# Tuning a nanobody against a C40 family peptidase

The target is a C40 family peptidase from Micromonosporaceae, possibly one domain of a larger protein. The binding site spans a helix, the following loop and neighboring strands. All structures and binding effects here are computed, not measured in a laboratory.

Target sequence: MVSFALAQVGKRYVYATSGPNTYDCSGLVAAAYAKVGIKLPHQSEQIAAKGRRVPSGQWMPGDVIHTSGHVAIYIGGGKMVEAANPSSGVRVAPVRGGTAYRFL

Starting nanobody: DVQLQESGGGLVQAGGSLRLSCAASGSFSSFYVVGWWRQAPGKEREFVARILRGGLKTLADSVKGRFTISIDSAENTLALQMNRLKPEDTAVYYCFAAYDGLYWGQGTQVTVSS

Numbering runs sequentially along each chain, and all substitutions are in the nanobody. Initially, its Tyr32, Val33, Trp37 and Leu52 supply much of the packing, while Arg50 and Gly101 hydrogen-bond to the backbone of target Ala7 and Val92, respectively. Each mutant is built on the running best, beginning with this design.

## 1. A98L and Y99L

Problem: Predicted gain, loss or no change from A98L with Y99L?

Solution: Loss. In CDR3, Ala98 lies against target Val92, while Tyr99 grazes target Lys79 and Val92. The mutant has no reliable pose. Leucine may be too bulky at 98, but either substitution could be responsible.

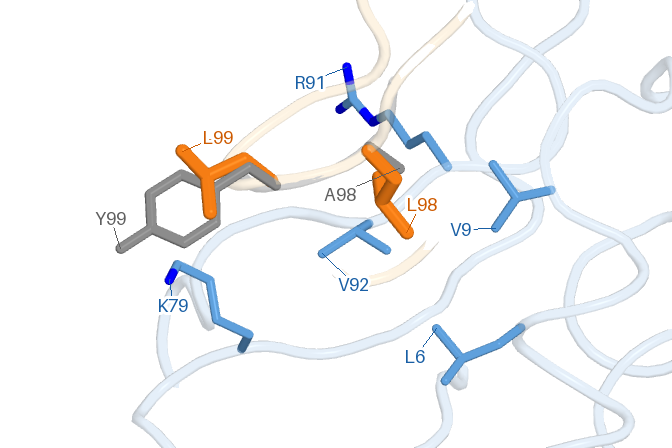
A98L and Y99L overlaid on the earlier pose near target Lys79 and Val92, with old side chains gray, new ones orange and target residues blue. In every panel, a dashed line is a polar contact in that particular model; the text goes by what most predictions agree on, which may be fewer bonds.

## 2. T58Q, A98S and Y99I

Problem: Choose one predicted label for T58Q, A98S and Y99I together: beneficial, detrimental or neutral.

Solution: Beneficial, by a large margin, making this the running best. Ser98 keeps alanine's packing on target Val92 and adds a hydrogen bond to its backbone. Nanobody Asp100 gains a salt bridge with target Lys79. Ile99 remains peripheral, and Gln58 in CDR2 merely brushes target Ala7. The new polar bonds plausibly explain the gain, though no substitution is isolated.

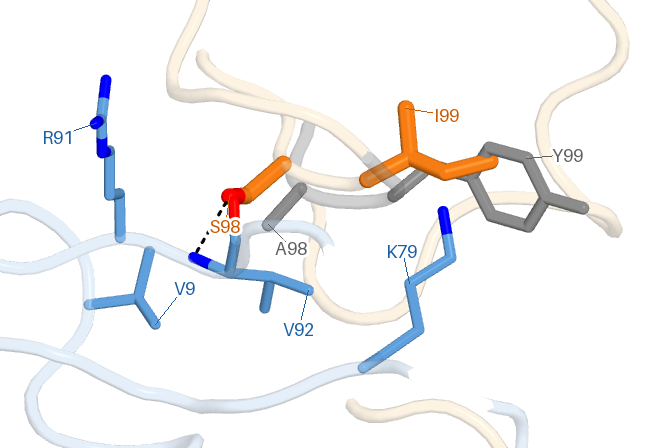
A98S and Y99I beside target Lys79, Arg91 and Val92.

## 3. S98D and D100S

Problem: Could you tell me whether S98D with D100S is predicted to lose or gain affinity?

Solution: It loses a great deal, and no dependable pose emerges. Ser100 cannot replace the salt bridge to target Lys79, while Asp98 probably puts a negative charge against the hydrophobic target Val92.

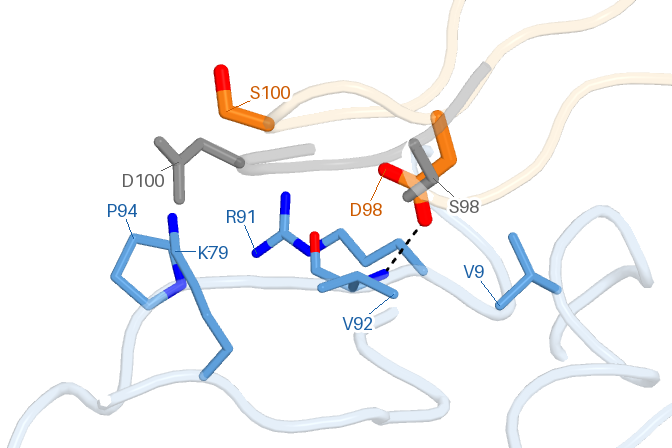
S98D and D100S near target Lys79, Val92 and Pro94.

## 4. K57T

Problem: Is the K57T mutant predicted to bind less well than the running best?

Solution: No, about as well. Neither lysine nor threonine at this CDR2 position contacts the target consistently. Lys57 stays.

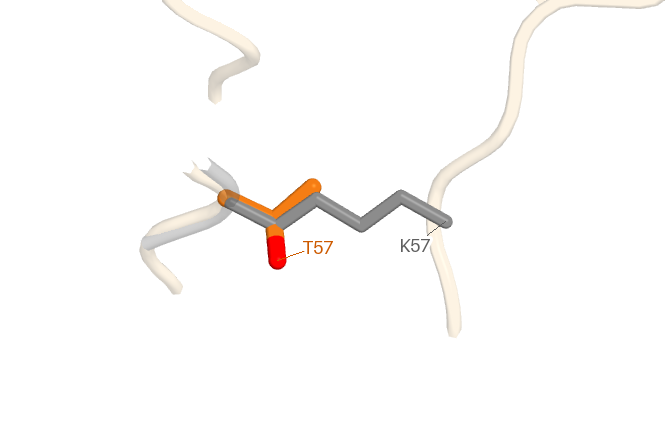
K57T, with no target residue close enough to draw.

## 5. Y32Q, F96V and L102E

Problem: Computed gain, loss or no change from Y32Q, F96V and L102E?

Solution: A large loss, with the pose unresolved. Tyr32 in CDR1 covers target Ile75, Lys79 and Val92, a surface glutamine probably fills poorly. Phe96 and Leu102 in CDR3 make only light contacts, but shrinking one and charging the other may also matter.

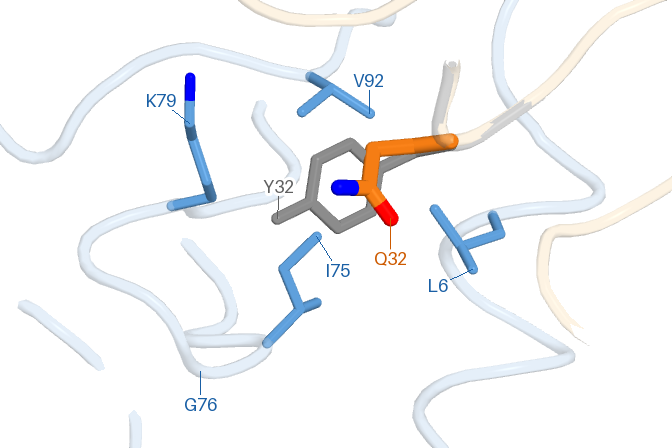
Y32Q overlaid on the earlier pose near target Ile75, Lys79 and Val92.

## 6. Q58Y and F96Y

Problem: Is Q58Y with F96Y predicted to be beneficial, detrimental or neutral?

Solution: Neutral, so neither is kept. Tyr96 rests more fully on target Val9, and nanobody Leu102 settles against target Gly10. However, Tyr58 makes no lasting contact, and nanobody Arg50 loses its hydrogen bond to target Ala7. These changes may cancel.

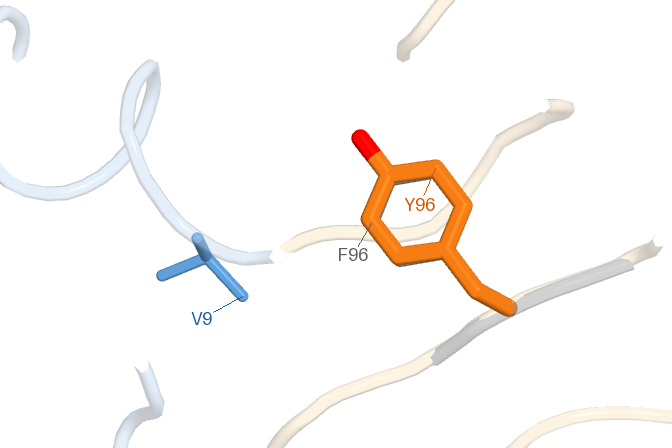
F96Y beside target Val9.

## 7. F96V, I99Y and D100E

Problem: Would you tell me whether F96V, I99Y and D100E together lose or gain predicted affinity?

Solution: They lose heavily, leaving no trustworthy pose. Glu100 keeps the charge, but its extra length may misalign the bridge to target Lys79. Removing the Phe96 ring near target Val9 or restoring Tyr99 could also be responsible.

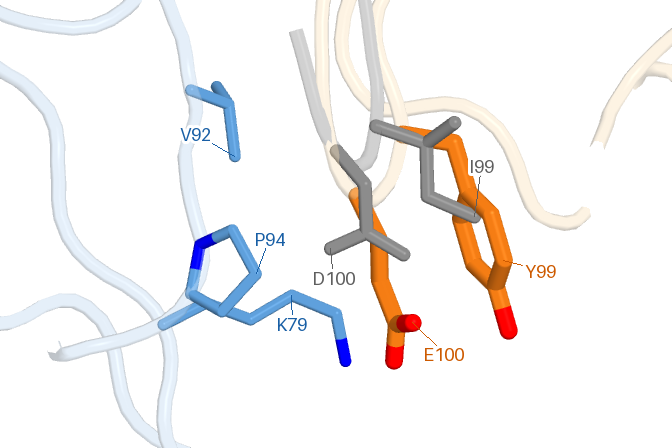
D100E and I99Y near target Lys79, Val92 and Pro94.

## 8. F31M and R53I

Problem: Is the F31M, R53I mutant expected to bind less well than the running best?

Solution: No, better, and it becomes the running best. Position 31 in CDR1 has no stable contact either way. Ile53 in CDR2 lightly touches target Leu6, which arginine did not, and nanobody Tyr32 now packs there too. Better hydrophobic cover of Leu6 may explain the pair's gain.

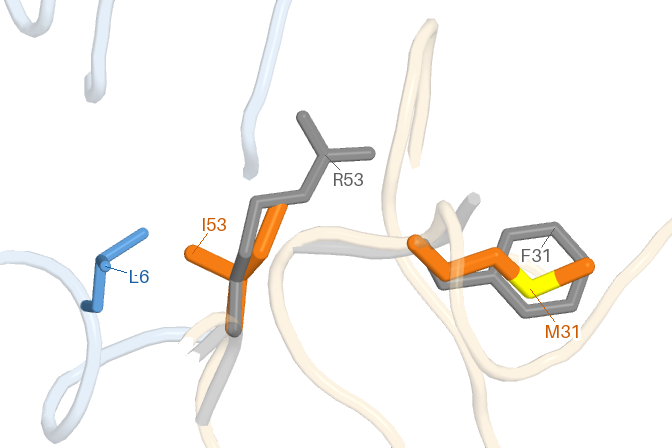
R53I and F31M with target Leu6.

## 9. G101Y

Problem: Modelled gain, loss or no change from G101Y?

Solution: Loss. Tyr101 preserves the backbone hydrogen bond to target Val92 and adds packing on target Arg91, Ala93 and Pro94, while framework Arg45 leaves target Arg12. These contacts do not readily explain the loss; CDR3 may need glycine's flexibility.

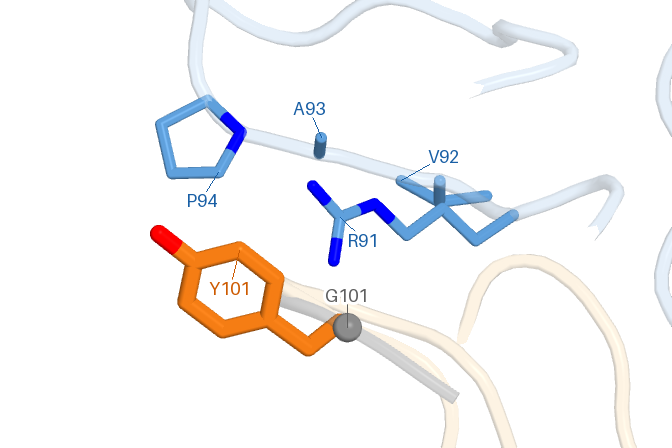
G101Y beside target Arg91, Val92, Ala93 and Pro94.

## 10. Q58N

Problem: Choose one predicted label for Q58N: beneficial, detrimental or neutral.

Solution: Neutral. The shorter amide skims target Ala7 just as glutamine does. Nanobody Arg45 moves off target Arg12, shedding both packing and a like-charge approach. Gln58 stays.

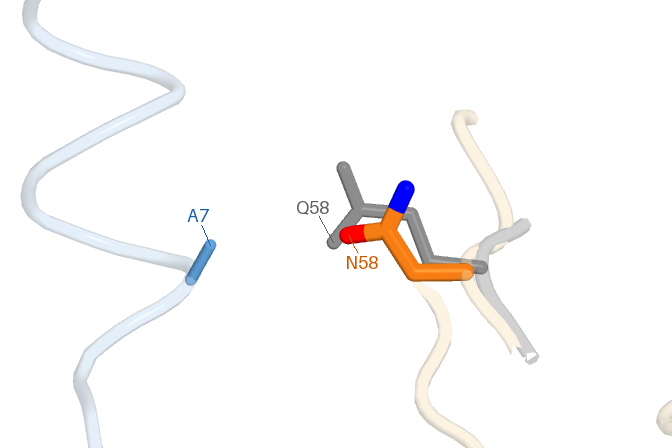
Q58N beside target Ala7.

## 11. Y32F, S98T and L102F

Problem: Please tell me whether Y32F, S98T and L102F together lose or gain computed affinity.

Solution: They lose substantially, and the pose becomes uncertain. Phe32 drops a hydroxyl near target Lys79, Thr98 adds a methyl beside target Val92, and Phe102 enlarges a lightly contacting side chain. Crowding is plausible, but the cause cannot be singled out.

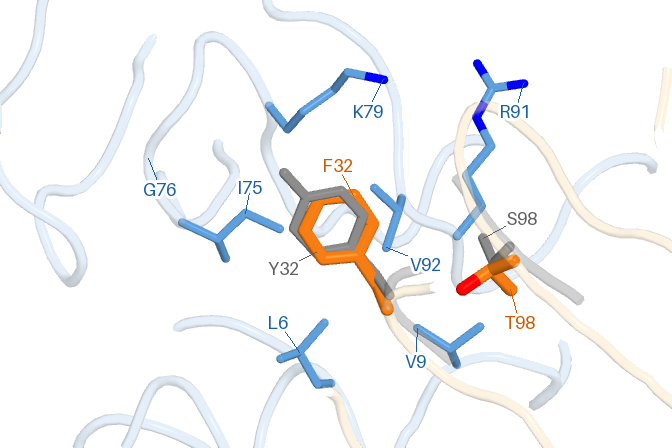
Y32F and S98T near target Leu6, Ile75, Lys79 and Val92.

## 12. Q58T

Problem: Is the Q58T mutant predicted to bind less well than the running best?

Solution: No, about equally well, and Gln58 stays. Restoring threonine removes only a faint contact with target Ala7. This suggests that the second mutant's gain came mainly from A98S and Y99I.

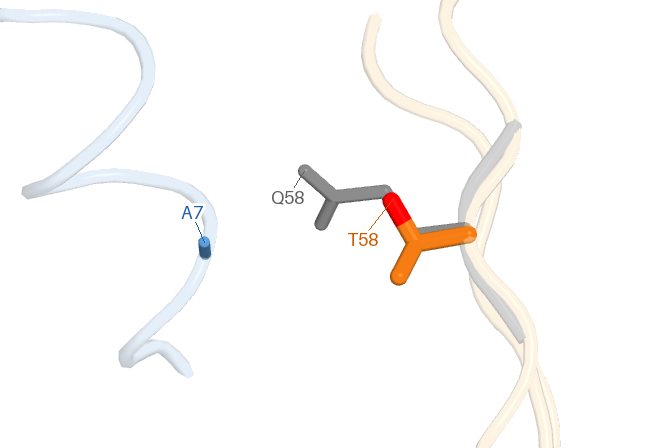
Q58T near target Ala7.

## 13. R50Y and G101A

Problem: Predicted gain, loss or no change from R50Y with G101A?

Solution: A large loss, without a credible pose. Tyrosine probably cannot reproduce the hydrogen bond from Arg50 in CDR2 to target Ala7. Alanine may also restrict the backbone at 101, where it pairs with target Val92.

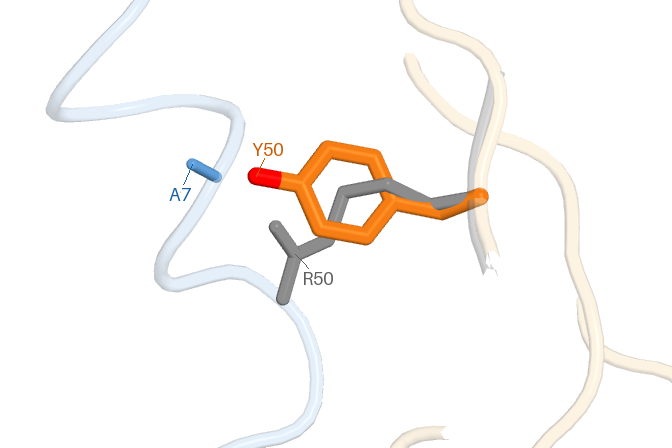
R50Y overlaid on the earlier pose near target Ala7.

## 14. S29L, S98N and L102N

Problem: Are S29L, S98N and L102N together predicted to be beneficial, detrimental or neutral?

Solution: Strongly detrimental, with no settled pose. Ser29 in CDR1 has no regular target contact and Leu102 only glancing ones. Ser98 bonds directly to target Val92, so its replacement is the leading suspect.

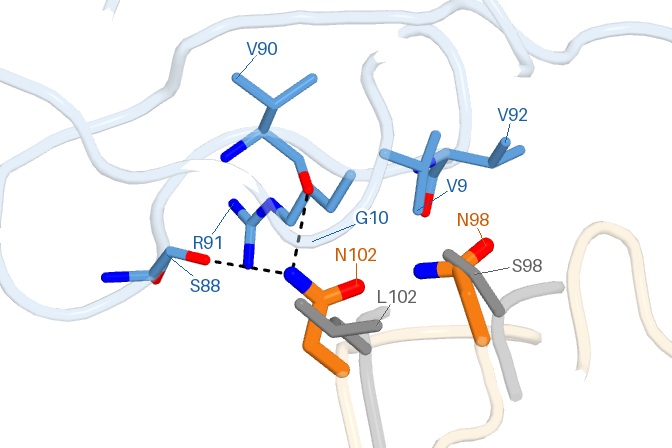
L102N and S98N near target Ser88, Val90, Arg91 and Val92.

## 15. S98N and D100Y

Problem: Could you say whether S98N with D100Y loses or gains predicted affinity?

Solution: It loses sharply and cannot be placed reliably. Tyr100 lacks the charge to pair with target Lys79, and Asn98 may be too large for serine's spot against target Val92.

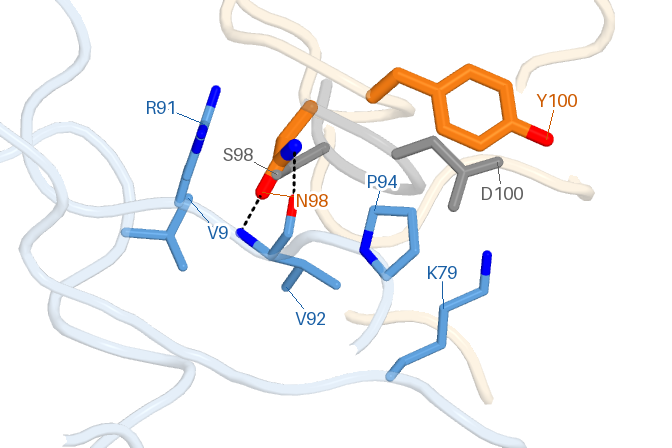
S98N and D100Y near target Lys79, Val92 and Pro94.

## 16. R50F, S98R and L102F

Problem: Is the R50F, S98R, L102F mutant expected to bind less well than the running best?

Solution: Yes, far less well, and its pose is undetermined. Phe50 has no side-chain donor for target Ala7. Arg98 and Phe102 add bulk near the target's Val90 to Val92 strand, possibly crowding it.

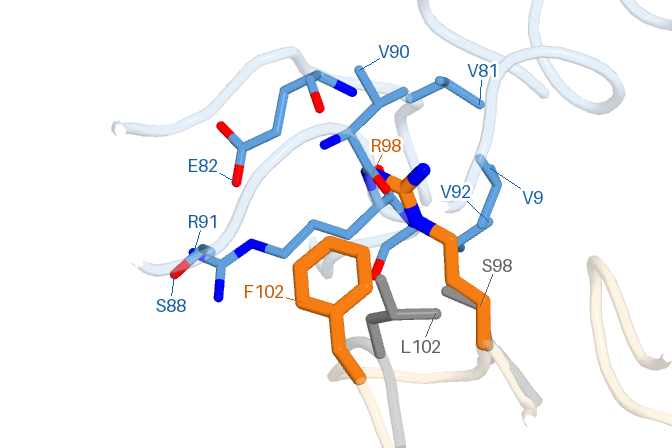
S98R and L102F overlaid on the earlier pose near target Val90, Arg91 and Val92.

## 17. F96K

Problem: Computed gain, loss or no change from F96K?

Solution: A large loss, with no convincing pose. Phe96 only grazes target Val9, so direct contact hardly explains this. Lysine may bring charge into a hydrophobic spot near target Lys11, or unsettle the base of CDR3.

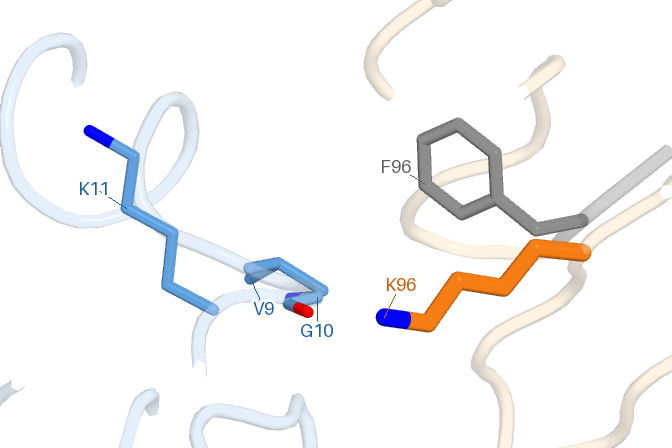
F96K near target Val9, Gly10 and Lys11.

## 18. L102N

Problem: Choose one predicted label for L102N: beneficial, detrimental or neutral.

Solution: Beneficial, and it is kept. Where leucine touches loosely, Asn102 hydrogen-bonds to the backbone of target Ser88 and Val90 and packs on target Arg91. Nanobody Phe96 closes onto target Val9 and Gly10. Nanobody Arg45 gives up a hydrogen bond to target Gly10 and its like-charge contact with target Arg12. The amide apparently suits this exposed backbone, which suggests that mutant 14 suffered from its other substitutions.

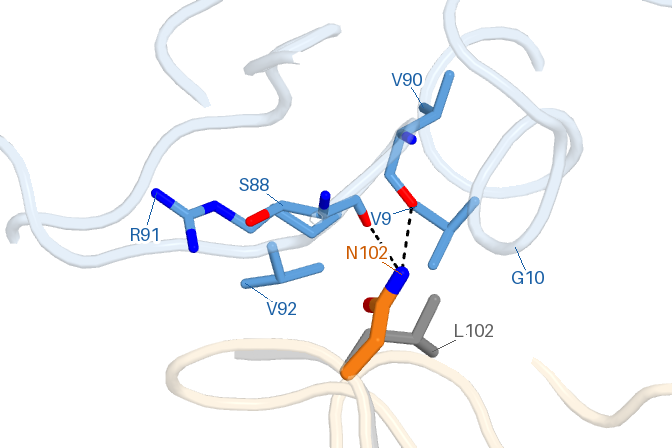
L102N beside target Ser88, Val90 and Arg91.

## What this target wants

The best design carries F31M, R53I, T58Q, A98S, Y99I and L102N. It is predicted to bind far better than the start, with a confidently modelled interface.

Final sequence: DVQLQESGGGLVQAGGSLRLSCAASGSFSSMYVVGWWRQAPGKEREFVARILIGGLKQLADSVKGRFTISIDSAENTLALQMNRLKPEDTAVYYCFASIDGNYWGQGTQVTVSS

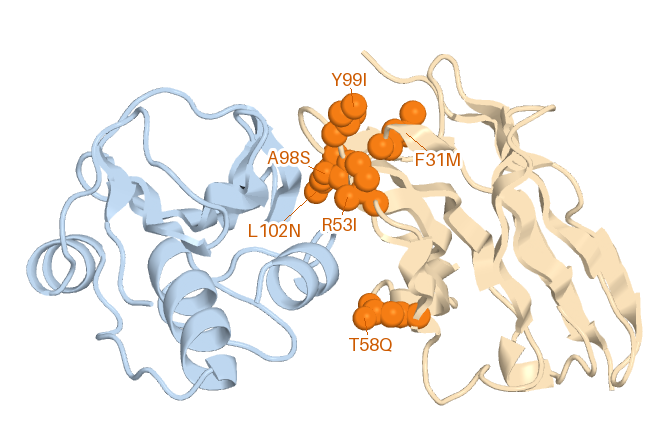
The final complex, with the target pale blue, the nanobody pale orange and changed side chains as orange spheres.

The predictions favor a CDR3 that bonds to the target's backbone: a small Ser98 and a flexible Gly101 at Val92, and the Asn102 amide at Ser88 and Val90. Nanobody Arg50 does likewise at target Ala7. Nanobody Asp100 and Glu44 supply negative partners for target Lys79 and Arg12, respectively.

They also favor hydrophobic cover: nanobody Tyr32 over target Ile75 and Val92, Val33 and Leu52 around target Leu6, Trp37 against target Gly10 and Lys11, and an aromatic ring at 96 beside target Val9. Nanobody positions 57 and 58 tolerate the alternatives tried.

The predictions argue against lysine at 96 and tyrosine at 101. Residues larger than serine at 98 and replacements of Tyr32, Arg50 or Asp100 also look risky, though these were tested only alongside other substitutions.